# Fitting a minibinder to a glycosyl transferase family 28 domain

A protein surface that mixes hydrophobic patches with charged side chains and exposed backbone poses a problem of balance. A binder has to cover the nonpolar parts without crowding them, and to compensate any polar group that it separates from water. The site here, formed by helices and loops of a glycosyl transferase family 28 C-terminal domain-containing protein from vascular plants (Tracheophyta), was such a surface.

Target sequence: MGSRERRTVFVTVGTTCFDALVKAVDSDEVKEALLQKGYTDLLIQMGRGTYMPSKVSGNPTLQVDYFTFSPSIADYIREASLIISHAAYFETLRLGKPLIVVVNEDLMDNHQSELAEELADRKHLLCARPQTLQETVRAMDLNNFQPYMPGDANQVVTLINRFLGFPVD

Starting minibinder, 79 residues: SNLEAFERFLERNPDFRRKIRRVLDLIEEGDPRFMVLAEELFAEVFGLKEKGLSVDALELLGAGLSLRFEQAYRAKAAQ

Folding the sequences together gives this model.
């Protein structure tokens, strides 16, 4: 293949509106921090947001693209080298991908921030705010992540199937 | 155990089970509304910390739901 490996940052807000996060990752400061960490591509799922990321090209620049919705983001997560998200995405942790969770403090009940802070205390992910994302990216050391071992998720799948009348195993 | 806590939660919360089933039904129908409903359901999971579920139990529940929905989506897409 090419001599330059693709290292994608996948940013997702799911189907929510979180323009503050999209604006933060689209800022020159965060893009520069990502470039200095060796990332080559920035893919943004902006959900219901209305802020339009910039696709400014230059050399060397982070290649930026965006979309609103996809029926599945699992492939984006598998292909990414870093995920930045509005929520603790258990798929990301289960696949062993580096994750920064950016909390939306404008919500009155943001239980996602409480969970993200606990997972960050356990060193399974990094927790940031839109205004601190630059500092988080600059300071991150991917060697400091502890493996996320959530127990056997397949046993939960078996329970769900049992309760709902699907075949088990 | 965390699995026992989750099992007890499912047993006592039929509305939650019904929401899981609804997401799965929409996936099987190929209806993209499943994405919104799944995200609403995950938001409810994060709120369960206030109802006494430990962080470990919430992690197991979230991982299991995520895996189950992905399996359903992959199975449907393979058809």

Each design was made from the incumbent, the best sequence up to that point, and compared with it. However plausible they seem, all structures and binding outcomes here were computed rather than measured.

## 1. E39L

The predicted binding outcome for E39L, relative to the starting design, was a loss. Glu39, on binder helix 3, had rested against target Gly14 and Thr15, hydrogen bonding to both the side chain and the backbone of the threonine. Leucine's side chain cannot form these bonds, and it found no stable partner, which suggests that this loop is better met by a polar group. Glu39 stayed.

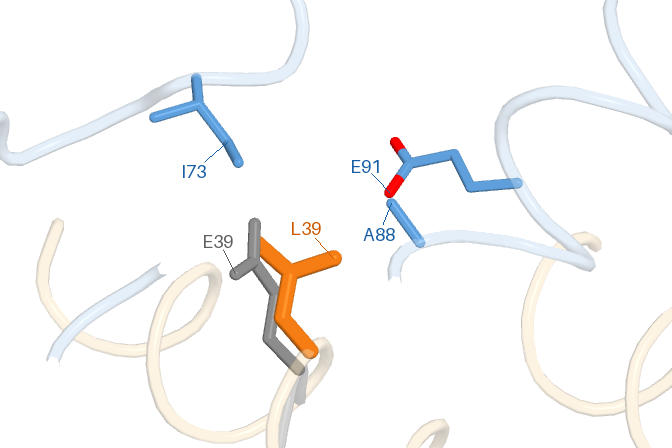
E39L near target Ile73, Ala88 and Glu91, with the old binder laid onto the new pose, the old side chain gray, the new one orange and target residues blue. In every panel, a dashed line is a polar contact in that particular model; the description keeps to bonds found in a majority of the models.

## 2. G64I

In short, G64I was far worse for predicted binding. Gly64, on binder helix 4, had only grazed target Ala153, Val156, Val157 and Ile160. The variant could not be placed reliably on the target, so its contacts were unknown. A reasonable inference is that glycine let the two helices approach closely, leaving no room for a branched side chain. The substitution was dropped.

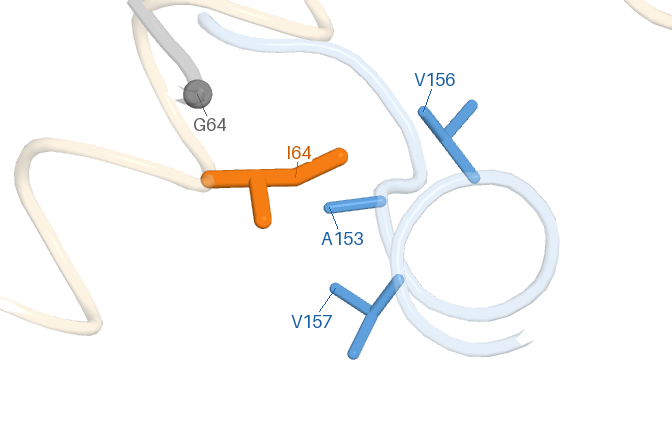
G64I beside target Ala153, Val156 and Val157.

## 3. M35E

Benchmarked against the incumbent, M35E ranked about equally for predicted binding. Met35, on binder helix 3, had lain against target Ser70 and Pro71. Glutamate instead contacted target Ser72 and Ile73, hydrogen bonding to the serine and to the isoleucine backbone, while binder Pro32 met target Pro71. One set of interactions apparently paid for the other, and Met35 was retained.

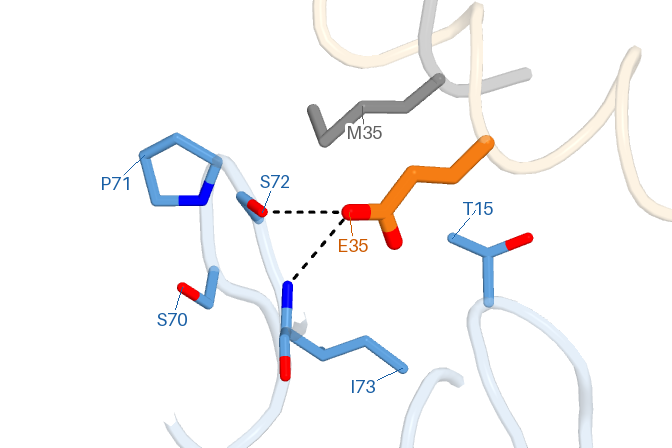
M35E with target Ser70, Pro71, Ser72 and Ile73.

## 4. I20W

With I20W introduced, the modelled affinity fell sharply. Ile20, on binder helix 2, had made a hydrophobic contact with target Leu164. No trustworthy arrangement of the complex emerged with tryptophan, so the cause was uncertain. The much larger indole may have crowded either the interface or the binder's own helices. Ile20 stayed.

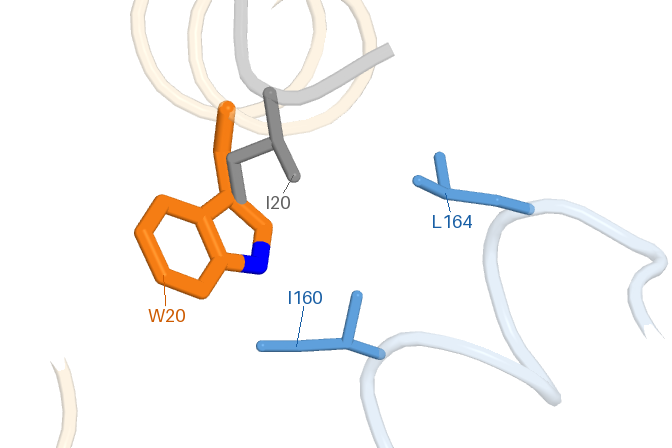
I20W near target Ile160 and Leu164, with the variant laid onto the earlier design's pose.

## 5. L67F

Under L67F, the interface was predicted to become stronger. Leu67, on binder helix 4, had touched target Ala153, Asn154 and Val157, and phenylalanine kept the latter two. Elsewhere, binder Val55 reached target Leu119 and binder Asp56 hydrogen bonded to target Tyr148, although binder Ala63 left target Pro150. The broad ring may have seated the helix better, but its own contacts did not explain the gain. This design became the incumbent.

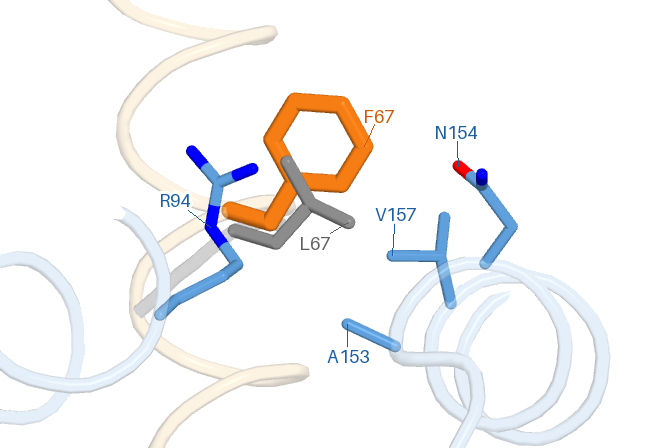
L67F among target Arg94, Ala153, Asn154 and Val157.

## 6. M35F

For M35F, the computed outcome against the new incumbent was a large loss. Binder Met35 had contacted target Phe69, Ser70 and Pro71, whereas phenylalanine lay against target Ile73, Ile77 and Tyr89. Other contacts shifted too: binder Phe34 lost target Pro71, and binder Glu59 gained a salt bridge to target Arg122. Since glutamate had been tolerated here, the likely difficulty was a rigid, bulky ring in a place suited to a flexible chain. Met35 was kept.

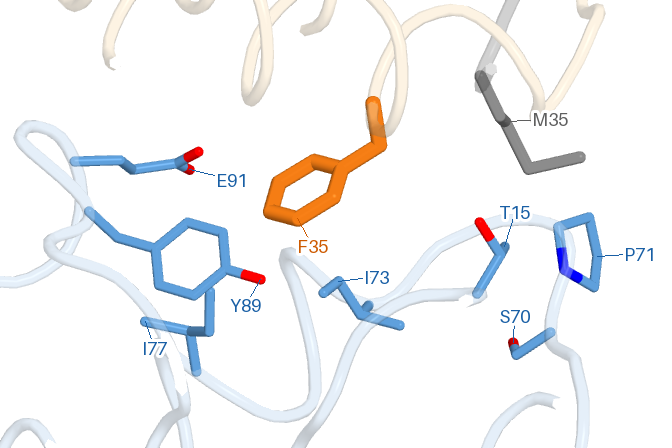
M35F with target Ser70, Pro71, Ile73, Ile77 and Tyr89.

## 7. E59I

In a word, the prediction for E59I was better. Glu59, on binder helix 4, had placed a charged side chain among target Phe90, Leu119 and Tyr148. Isoleucine kept the aromatic neighbours and exchanged Leu119 for target Leu93 and Leu115. Binder Val45 also met target Phe90, and binder Ala63 and Phe67 met target Arg94. A hydrocarbon probably suited this patch because it could be buried without the cost of dehydrating a carboxylate. The incumbent now carried E59I/L67F.

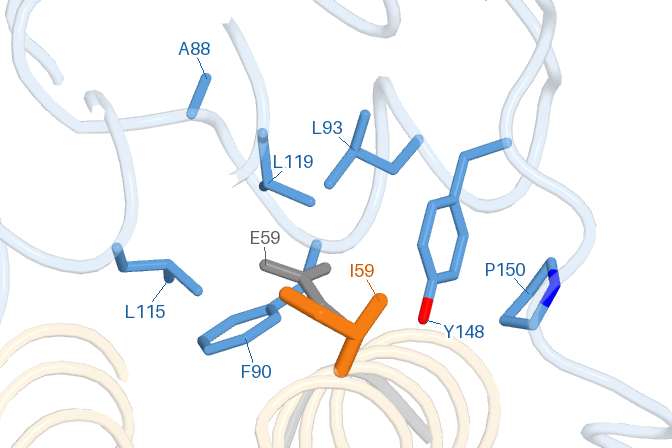
E59I among target Phe90, Leu93, Leu115, Leu119 and Tyr148.

## 8. A63V

Set against the incumbent, A63V ranked about level for computed binding. Ala63, on binder helix 4, had touched target Arg94, and valine added target Tyr148. Nearby packing grew in places, but binder Asp56 lost its hydrogen bond to that tyrosine and binder Lys49 lost its salt bridge to target Glu118. Gains and losses seemed to cancel, and Ala63 remained.

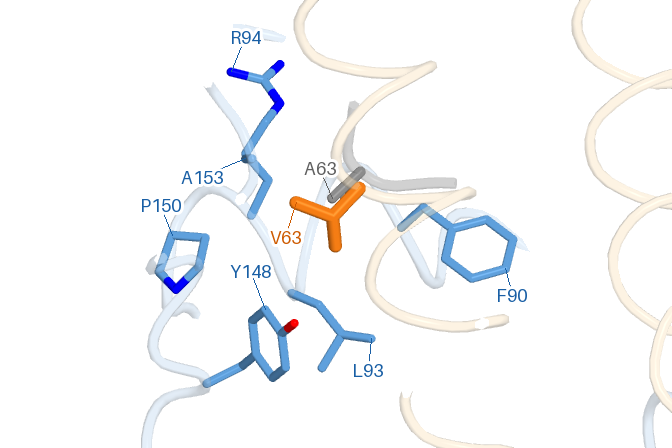
A63V near target Leu93, Arg94, Tyr148 and Pro150.

## 9. F42I

With F42I in place, the expected affinity held roughly steady. Both side chains at this position on binder helix 3 leaned on target Phe90, suggesting that the contact did not require an aromatic partner. A salt bridge between binder Glu70 and target Arg78 disappeared without evident cost. The incumbent kept Phe42.

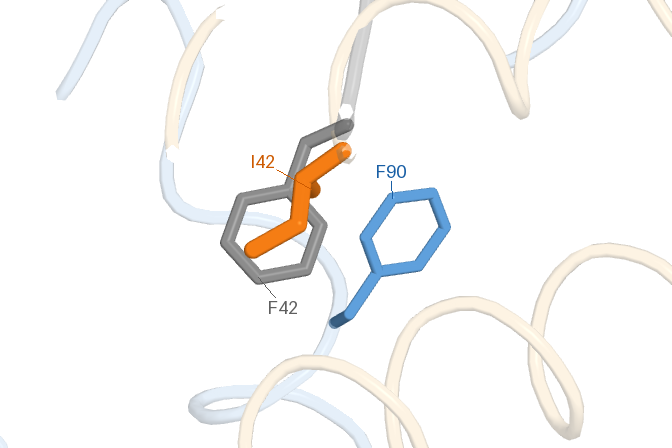
F42I beside target Phe90.

## 10. E50D

Under E50D, the modelled interface became neither appreciably stronger nor weaker. Glu50, on binder helix 3, had both hydrogen bonded to target His111 and rested against it. Aspartate, shorter by a methylene group, preserved the bond but gave up the packing, which apparently contributed little. Glu50 stayed.

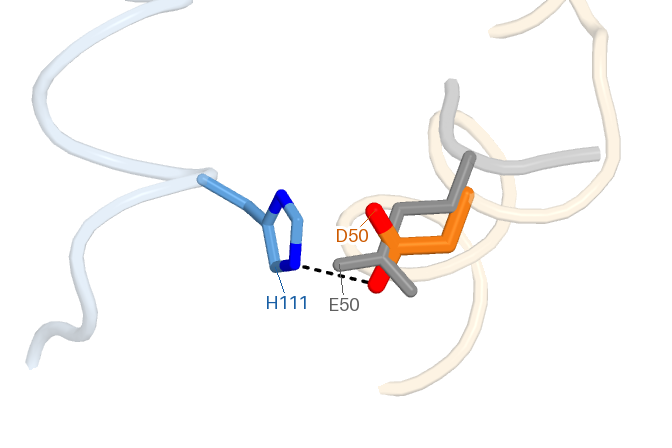
E50D beside target His111.

## 11. R74E

Compared with the incumbent, R74E was a wash for predicted binding. Arg74, on binder helix 4, had formed a salt bridge with target Asp75 while sitting near the positive charge of target Arg78. Glutamate made no lasting contact. Removing an attraction together with a repulsion may have left the balance unchanged, and the substitution was not carried forward.

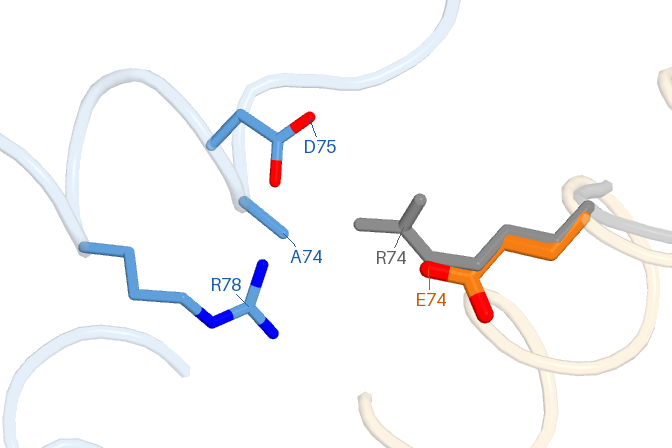
R74E near target Ala74, Asp75 and Arg78.

## 12. E11I

The predicted effect of E11I could be summed up as neutral. Glu11, on binder helix 1, had lain against target Phe163, and isoleucine did the same. Glutamate's methylene groups may already have supplied what nonpolar contact the ring could use at this position. Glu11 was retained.

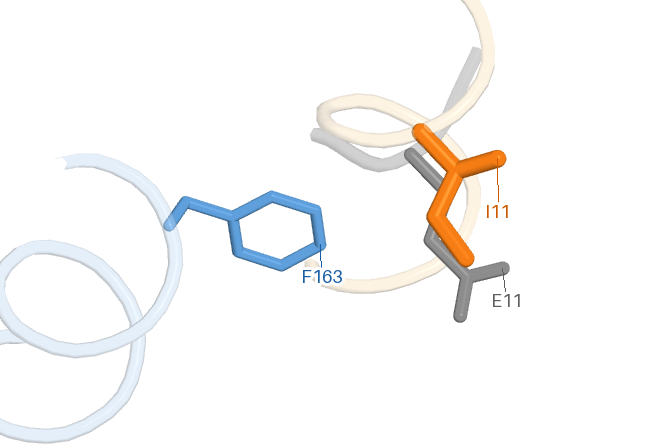
E11I beside target Phe163.

## 13. R74M

R74M ranked about equally with the incumbent for modelled binding. Methionine only brushed target Ser72 and Asp75, giving up both the salt bridge of binder Arg74 and its unfavourable proximity to target Arg78. Positive, negative and uncharged side chains had now fared alike, which suggested that this position made little net contribution. Arg74 stayed.

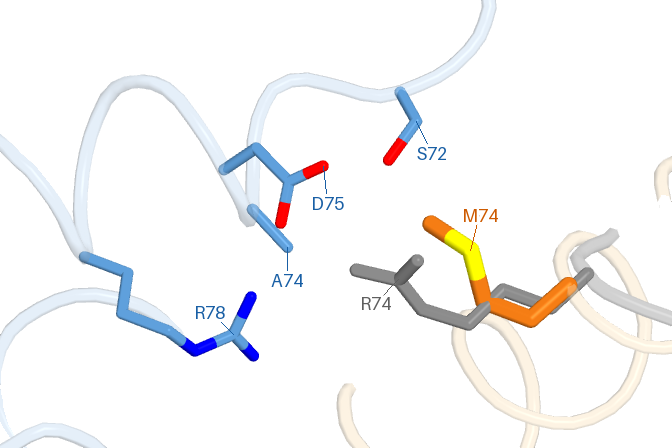
R74M with target Ser72, Ala74, Asp75 and Arg78.

## 14. E70M

After E70M, the computed affinity was essentially unchanged. Glu70, on binder helix 4, had touched target Ala74 and formed salt bridges with target Arg78 and Arg94, but it also lay near the like charge of target Glu91. Methionine kept only the alanine contact. Repulsion and the cost of shedding water can offset a salt bridge, and may have done so here. The incumbent kept Glu70.

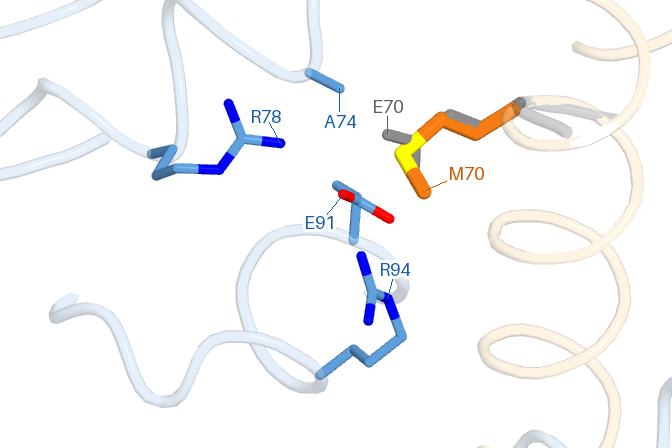
E70M among target Ala74, Arg78, Glu91 and Arg94.

## 15. A63M

Under A63M, the interface was expected to stay about as strong as before. Where binder Ala63 had reached only target Arg94, methionine also reached target Leu93, Tyr148 and Pro150. However, binder Phe67 lost target Ala153, and binder Leu60 moved from target Gly151 to Asp152. As with valine, the extra bulk seemed to redistribute contacts without net benefit. Ala63 remained.

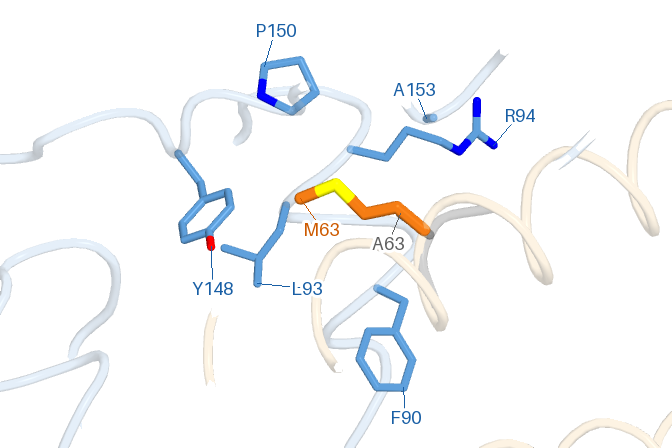
A63M among target Leu93, Arg94, Tyr148, Pro150 and Ala153.

## 16. F6I

The predicted outcome for F6I, with the incumbent as the point of comparison, was a gain. Phe6, on binder helix 1, had pressed against target Val156 and Leu159, which isoleucine only skimmed. Elsewhere, binder Leu58 gained contact with target Leu115. The local contacts did not explain the improvement, though a smaller side chain may have let the helices settle differently. The substitution was kept.

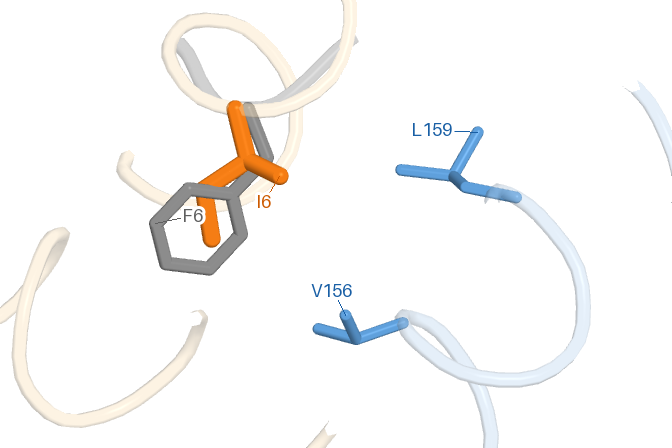
F6I beside target Val156 and Leu159.

## The final design and what the target favours

The best design overall carried F6I/E59I/L67F. It ranked far above the start for predicted binding, and its interface was modelled with confidence.

Final sequence: SNLEAIERFLERNPDFRRKIRRVLDLIEEGDPRFMVLAEELFAEVFGLKEKGLSVDALILLGAGLSFRFEQAYRAKAAQ

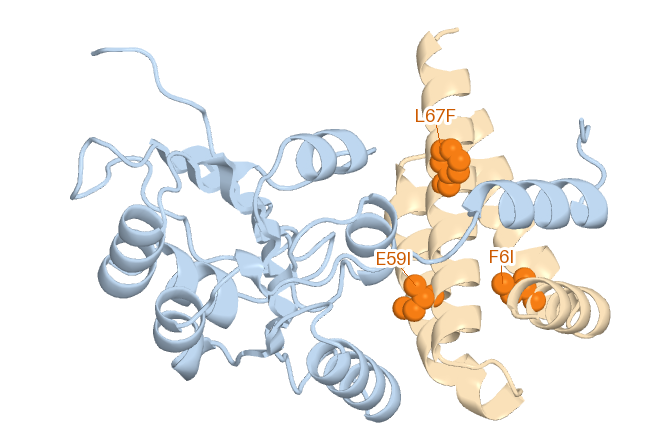
The whole final complex, with the target pale blue, the binder pale orange and the side chains of F6I/E59I/L67F as orange spheres.

The predictions favoured a closely fitted hydrophobic face on binder helix 4. This meant isoleucine rather than glutamate at position 59, facing target Phe90, Leu93, Leu115 and Tyr148, with phenylalanine at 67 and glycine at 64 against the target helix bearing Ala153 and Val157. Binder helices 1 and 2 covered the target's hydrophobic stretch from Val156 to Phe166, where isoleucine was preferred to the aromatic alternative at both binder positions 6 and 20.

On binder helix 3, the models favoured a hydrogen-bonding glutamate at 39 for target Thr15 and a flexible chain at 35. Either tested hydrophobic residue served at 42, and either acid at 50. Binder Phe46, Arg21 and Arg68 also lay in the interface, but their importance went untested.

The changes to avoid, according to the predictions, were added bulk at binder position 64, large rings at 20 and 35, and loss of the polar group at 39. Enlarging residue 63 or changing the charge at 11, 70 or 74 offered no clear advantage.